# Substitutions in a minibinder against a Pseudomonas DUF3077 domain-containing protein

Target, a DUF3077 domain-containing protein from Pseudomonas: MKRATTKKTDFDALNGLKDTPLFSVNSGAPIPEVIENVSCMLDIARSLTRKAEGMPLEANCVYALEMIITQTKAAVDAVLAGLLEAEQAEPGKE

Starting minibinder: MPLSEEERRLLRRVFDLGIELAEALARAAENGEDPAAARLAEALRAAFGADERTPETRERFRELFRRALGLD

A model of the two together, with the target as the first chain:
């Protein structure tokens, strides 16, 4: 059985480097592990939000949450792209 | 290839968690007048909300989601 893996997905162009991303989700990563990592990263984001205890978010917290959200979005996009590519690679079977 | 039942559960949980967090940040933004929290809530909805993604990503997500979870 052939298992789908991620497609390369660039992210983190926040420094105005529109064609030079700082990071990417690697191609070929096993999708279940990527999904588990996204779950863990969102739990971390939830913990950071709770530590604010209703106060406005500190600048470092905003930066950390932005990084987590950007990474998790890229990871989800990499998963979806990988699933679509695997579907196309199996002609007559979907 | 369809996702396993475990993979489907994890993916669904991830999307639910992203939206739950977006809602928590949106509430915090309103209560504390925190524009950064509002922006982060919007980013989470864009990432994990099926109706908030771009038209191309939304179409792909709905197609893959139905196939991965065995839905029509």
């Amino acid at each position: 059985m052939k298992r789908a893996t991620t497609k390369k997905t660039d992210f983190d162009a926040l420094n105005g480097l529109k064609d030079t991303p700082l990071f990417s989700v690697n191609s070929g990563a096993p999708i279940p592990e990527v999904i588990e990592n996204v779950s863990c990263m969102l739990d971390i984001a939830r913990s950071l939000t709770r530590k604010a205890e209703g106060m406005p978010l500190e600048a470092n917290c905003v930066y950390a949450l932005e990084m987590i959200i950007t990474q998790t979005k890229a990871a989800v996009d990499a998963v979806l792209a990988g699933l679509l590519e695997a579907e196309q690679a199996e002609p007559g079977k979907e | 290839m369809p996702l396993s039942e475990e993979e489907r559960r994890l993916l669904r949980r991830v999307f639910d968690l992203g939206i739950e967090l977006a809602e928590a940040l949106a509430r915090a933004a309103e209560n504390g007048e925190d524009p950064a929290a509002a922006r982060l809530a919007e980013a989470l909805r864009a990432a994990f909300g099926a109706d908030e993604r771009t038209p191309e990503t939304r179409e792909r997500f709905r197609e893959l989601f139905r196939r991965a979870l065995g839905l029509d």

All structures and binding effects described here were inferred by computation, and none was measured.

## L to K at position 17

Changing L to K at position 17 raised predicted affinity. In the binder's first helix, L17 had rested against target L42 and R46. Lysine kept the L42 contact and added a hydrogen bond to target S39 and a salt bridge to D43, suggesting that a long chain with a charged tip suited this partly polar patch. The mutant became the parent sequence.

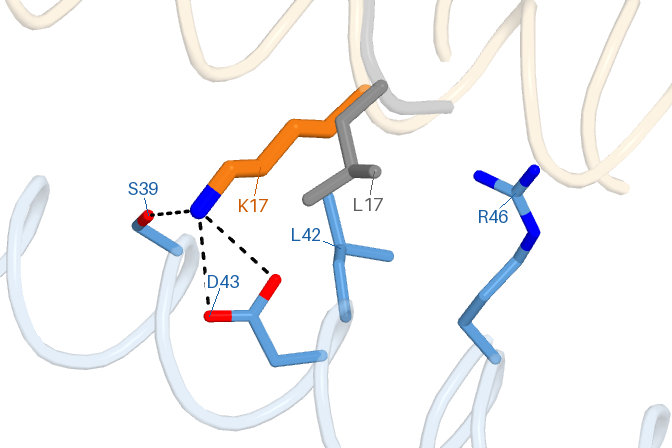
L to K at position 17, with the old side chain in gray, the new one in orange and target S39, L42, D43 and R46 in blue. Here and below, any dashes link polar atoms that lie close in one sampled model; the text counts only contacts that most of the models share.

## A to K at position 28 and G to D at position 32

Computed binding went up with A to K at position 28 and G to D at position 32. Late in helix 1, A28 had made no lasting contact and G32 had only grazed the target. K28 hydrogen-bonded to the backbone of target A52 and M55 and lay against A52 and L57, while D32 bonded to the backbone of G54. Either could have helped to secure this target loop, and both were carried forward.

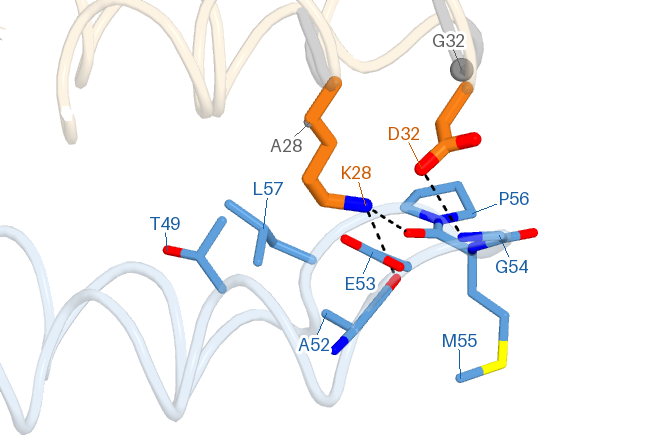
A to K at position 28 and G to D at position 32, beside target A52 through L57.

## A to V at position 47

Predicted binding was essentially unchanged by A to V at position 47. In helix 2, valine retained alanine's contact with target K73 and also reached V76, but the added packing brought no evident benefit. The parent sequence was retained.

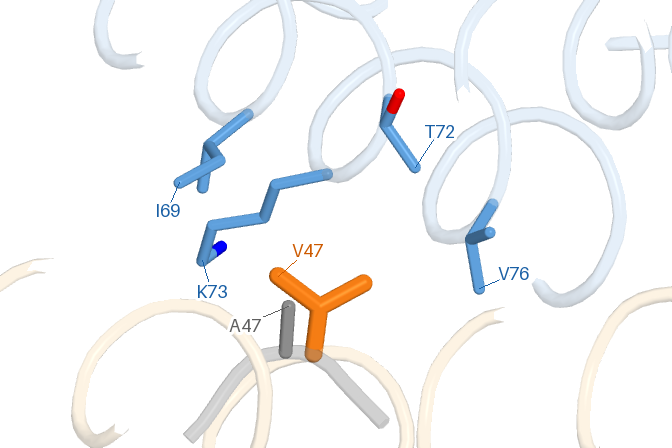
A to V at position 47, near target I69, T72, K73 and V76.

## R to H at position 67

The mutant with R to H at position 67 was predicted to bind about as well as the parent sequence and was not kept. Histidine gave up a salt bridge from helix 3 to target E87, which implied that this pairing contributed little.

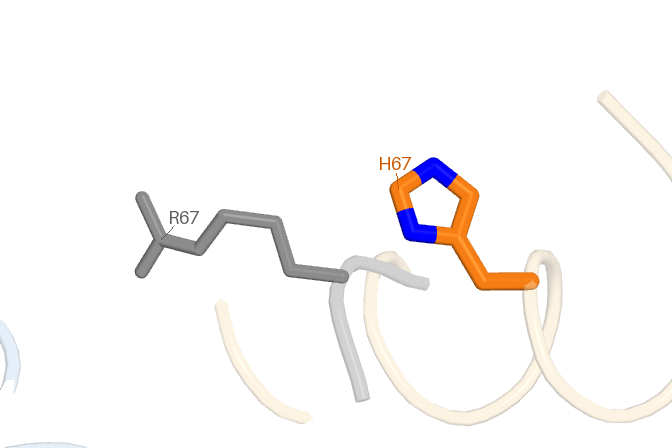
R to H at position 67, with the old binder overlaid on the new pose and no target residue near enough to draw.

## A to S at position 43 and L to A at position 64

Together, A to S at position 43 and L to A at position 64 left computed binding about level. S43 in helix 2 met target I69 more fully than alanine had, whereas A64 in helix 3 lost leucine's packing against target L83 and L84. The effects may have been small or offsetting, and neither substitution was adopted.

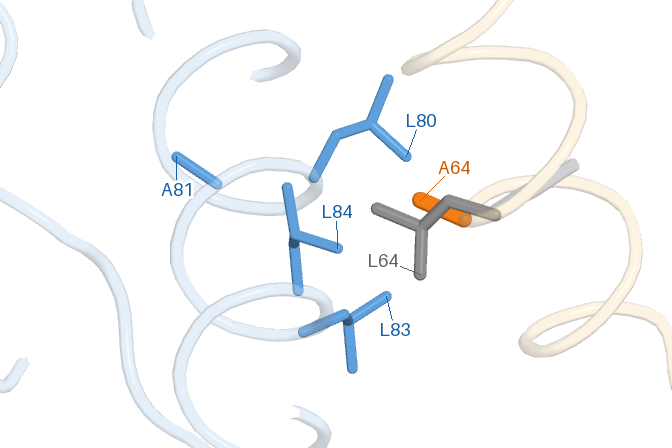
L to A at position 64, near target L80, A81, L83 and L84.

## K to A at position 28 and A to V at position 47

Combining K to A at position 28 with A to V at position 47 gave a poorer predicted binder, which was discarded. A28 lost all of lysine's contacts with the target, and binder D32 lost its hydrogen bond to G54. V47 again reached target V76. Because that substitution had been neutral alone, removal of the lysine was the likelier cause.

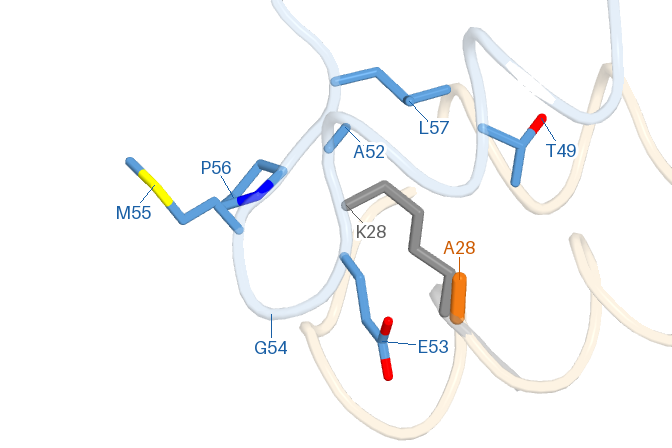
K to A at position 28, beside target A52, G54, M55 and L57.

## V to I at position 14

Predicted affinity held steady with V to I at position 14. Both side chains lay against target I35, V38 and S39 from helix 1, so the extra carbon found no new partner. V14 stayed in the parent sequence.

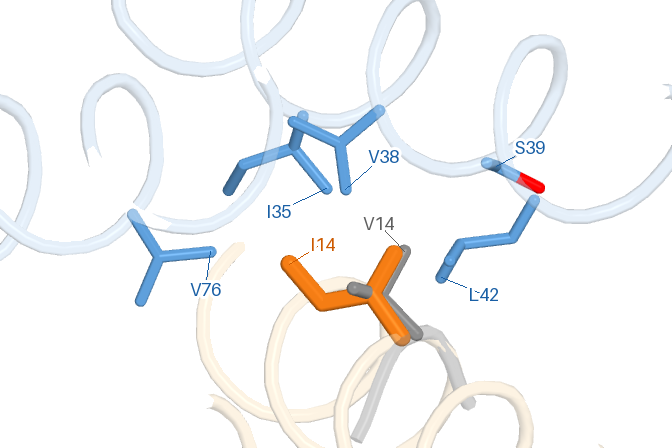
V to I at position 14, facing target I35, V38 and S39.

## G to F at position 49 and F to I at position 65

Little changed in computed binding after G to F at position 49 and F to I at position 65. Loop position 49 made no persistent target contact with either residue. I65 in helix 3 gained packing against target L80, although binder F48 lost its contact with L42. The pair was not retained.

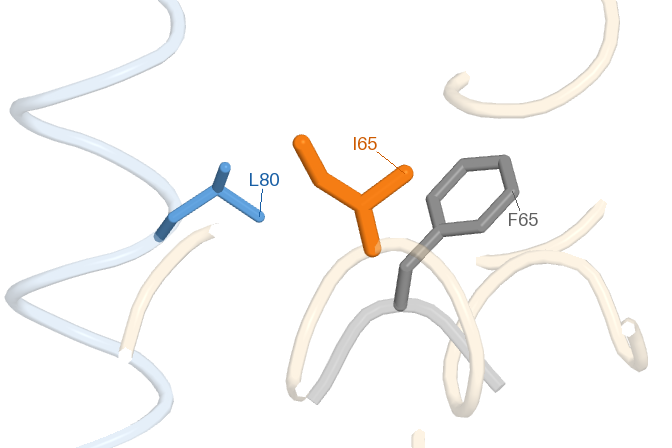
F to I at position 65, next to target L80.

## L to A at position 10 and A to M at position 43

The substitutions L to A at position 10 and A to M at position 43 were predicted to improve binding. Position 10 in helix 1 only skimmed the target before and after. M43 lay along target E66 and I69, where alanine had scarcely reached I69. Its long, flexible side chain was the more plausible source of the gain, though it was not tested alone. Both entered the parent sequence.

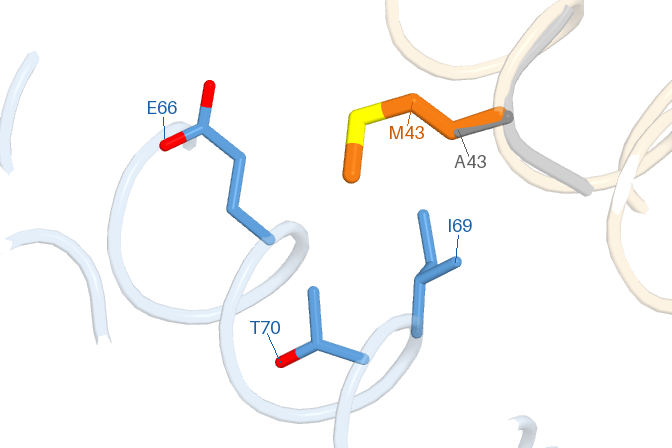
A to M at position 43, beside target E66, I69 and T70.

## D to G at position 32 and L to V at position 44

Computed binding went down with D to G at position 32 and L to V at position 44. Glycine lost the hydrogen bond and packing with target G54, while the shorter V44 in helix 2 still touched I69. A looser hold on the loop, a poorer hydrophobic fit or both could have been responsible. The mutant was set aside.

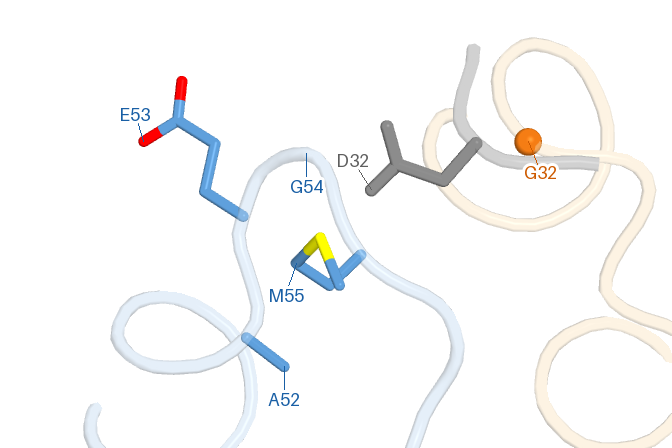
D to G at position 32, near target A52, E53, G54 and M55.

## A to G at position 29 and A to V at position 47

Predicted affinity was lower with A to G at position 29 and A to V at position 47, and neither was kept. The contacts did not explain this: position 29 had no stable target partner either way, and V47 added V76 as before. Glycine may have destabilized helix 1 near binder K28 and D32.

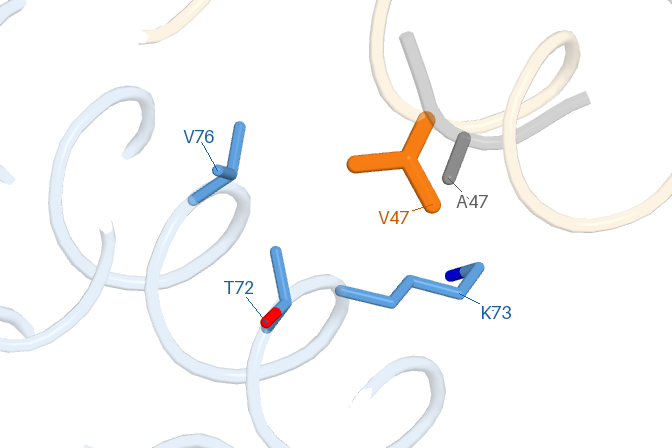
A to V at position 47, facing target T72, K73 and V76.

## D to P at position 34 and F to V at position 48

The mutant carrying D to P at position 34 and F to V at position 48 was predicted to bind far worse and was dropped. In the parent sequence, loop residue D34 touched target P56 and hydrogen-bonded to the L57 backbone, while F48 in helix 2 sat against L42, T72 and V76. The mutant could not be placed reliably on the target, so its contacts were unknown. Proline may have distorted the loop, or valine may have underfilled the aromatic site.

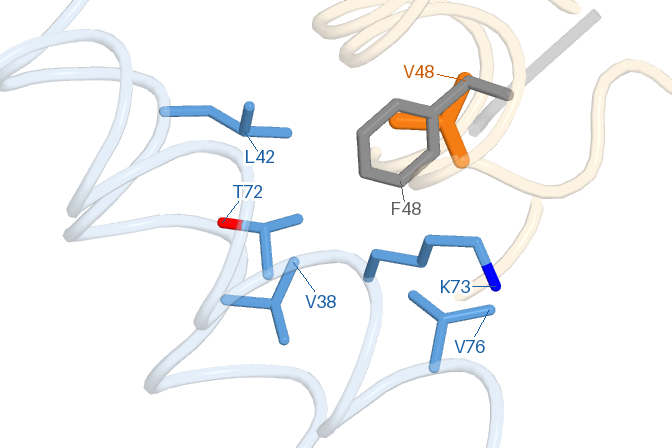
F to V at position 48, with target V38, L42, T72 and V76.

## K to T at position 17 and L to R at position 64

No clear shift in predicted affinity followed K to T at position 17 and L to R at position 64. T17 kept target L42 but lost the bonds to S39 and D43, and R64 gave up packing against L80 and L84. The contacts did not explain this tolerance, which cautioned against treating the K17 salt bridge as essential. The parent sequence stood.

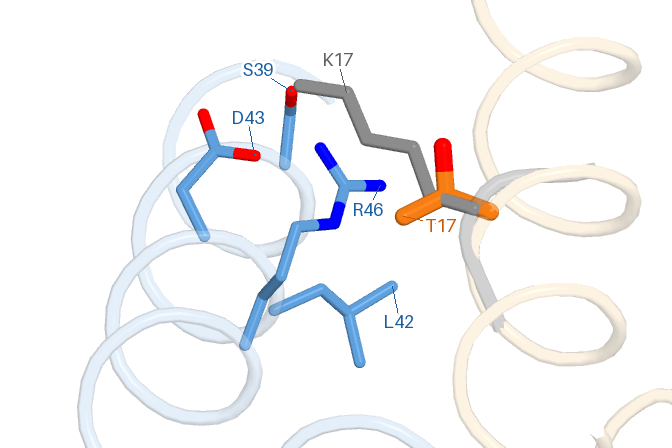
K to T at position 17, near target S39, L42, D43 and R46.

## L to Y at positions 3 and 21

Substituting L to Y at positions 3 and 21 produced a comparable predicted binder, which was not adopted. Loop residue Y3 touched target L83 as leucine had. Y21 in helix 1 kept A45 and R46 and added hydrogen bonds to T49 and the A45 backbone. Binder L25 and K28 lost packing with T49 and A52, respectively, perhaps cancelling any gain.

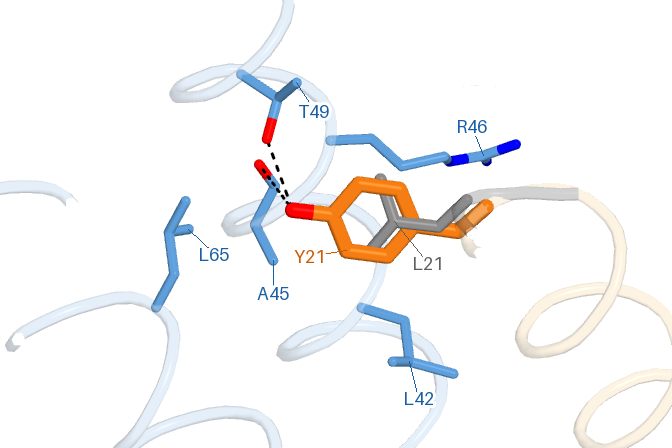
L to Y at position 21, among target A45, R46 and T49.

## A to V at position 10 and K to L at position 28

The pair A to V at position 10 and K to L at position 28 was predicted to impair binding and was rejected. V10 gained packing against target I35. L28 still touched L57, but its nonpolar side chain could not replace lysine's hydrogen bonds, and binder D32 lost its bond to G54. These losses probably outweighed the new packing.

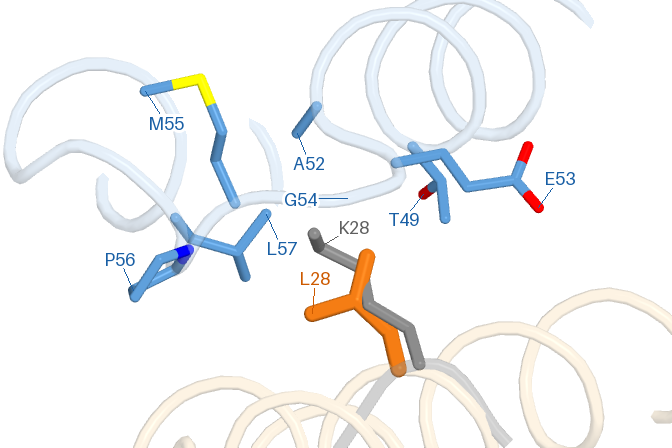
K to L at position 28, beside target A52, M55 and L57.

## K to I at position 28 and F to R at position 61

Computed binding stayed about the same with K to I at position 28 and F to R at position 61. I28 only brushed target T49, M55 and L57, and loop residue R61 largely lost phenylalanine's contact with L80. Binder D32 moved its hydrogen bond from G54 to the M55 backbone, possibly compensating for the missing lysine. Neither substitution was carried forward.

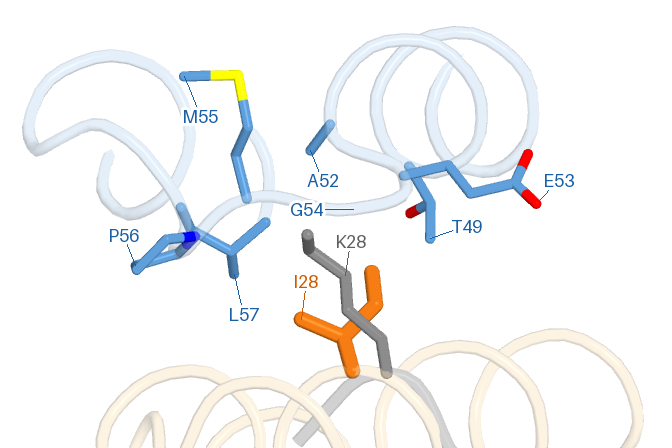
K to I at position 28, near target T49, M55 and L57.

## L to I at position 11 and M to E at position 43

Predicted affinity was similar after L to I at position 11 and M to E at position 43, so the parent sequence remained. I11 in helix 1 preserved the contact with target I35. E43 lost methionine's packing and placed a negative charge near target E66. The contacts did not account for the lack of a penalty, leaving the contribution of M43 uncertain.

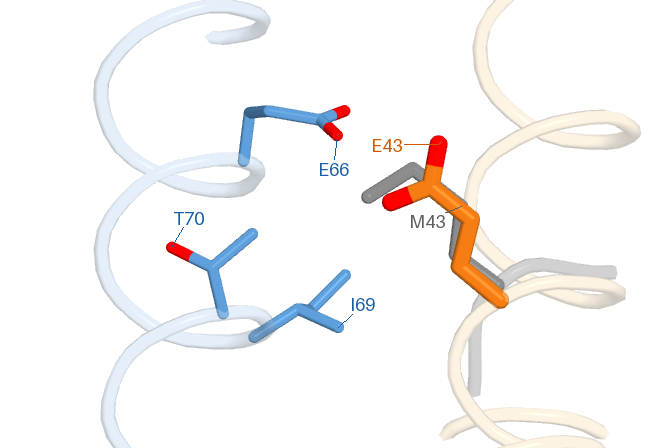
M to E at position 43, beside target E66, I69 and T70.

## Final design and predicted preferences

The best design overall: MPLSEEERRALRRVFDKGIELAEALARKAENDEDPAAARLAEMLRAAFGADERTPETRERFRELFRRALGLD

It carried A10, K17, K28, D32 and M43, had a confidently modelled interface and was predicted to bind far better than the starting minibinder.

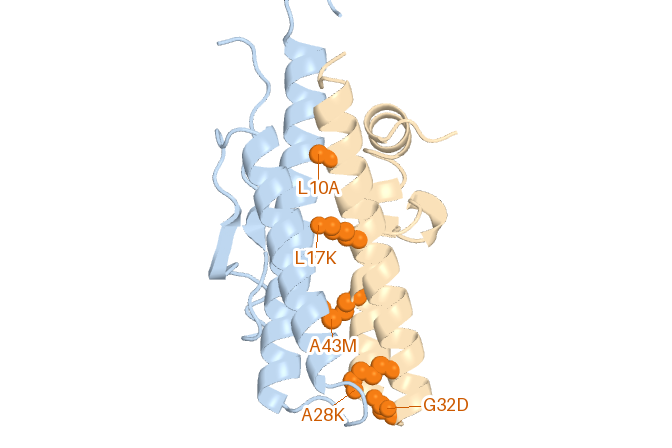
The final complex, with the target in pale blue, the binder in pale orange and the substituted side chains as orange spheres.

The predictions favored a hydrophobic core with polar edges. Binder L11, V14, F15, L21 and L25 covered target I35, V38, V76, A45 and T49, while L40 and L44 met I69 and the aromatic F48 spanned L42, T72 and V76. At the edges, they favored lysine over leucine at position 17, near target S39 and D43, and hydrogen-bonding residues at positions 28, 32 and 34 along the target backbone from A52 to L57. Methionine at 43 was favored together with alanine at 10, although K17, K28 and M43 were each replaced without clear cost in one double mutant.

The predictions disfavored mutants with alanine or leucine at 28, glycine at 29, or glycine at 32 with valine at 44, and above all proline at 34 with valine at 48. Each of these was seen only in paired substitutions. Extra bulk at positions 14, 21 and 47 brought no predicted gain.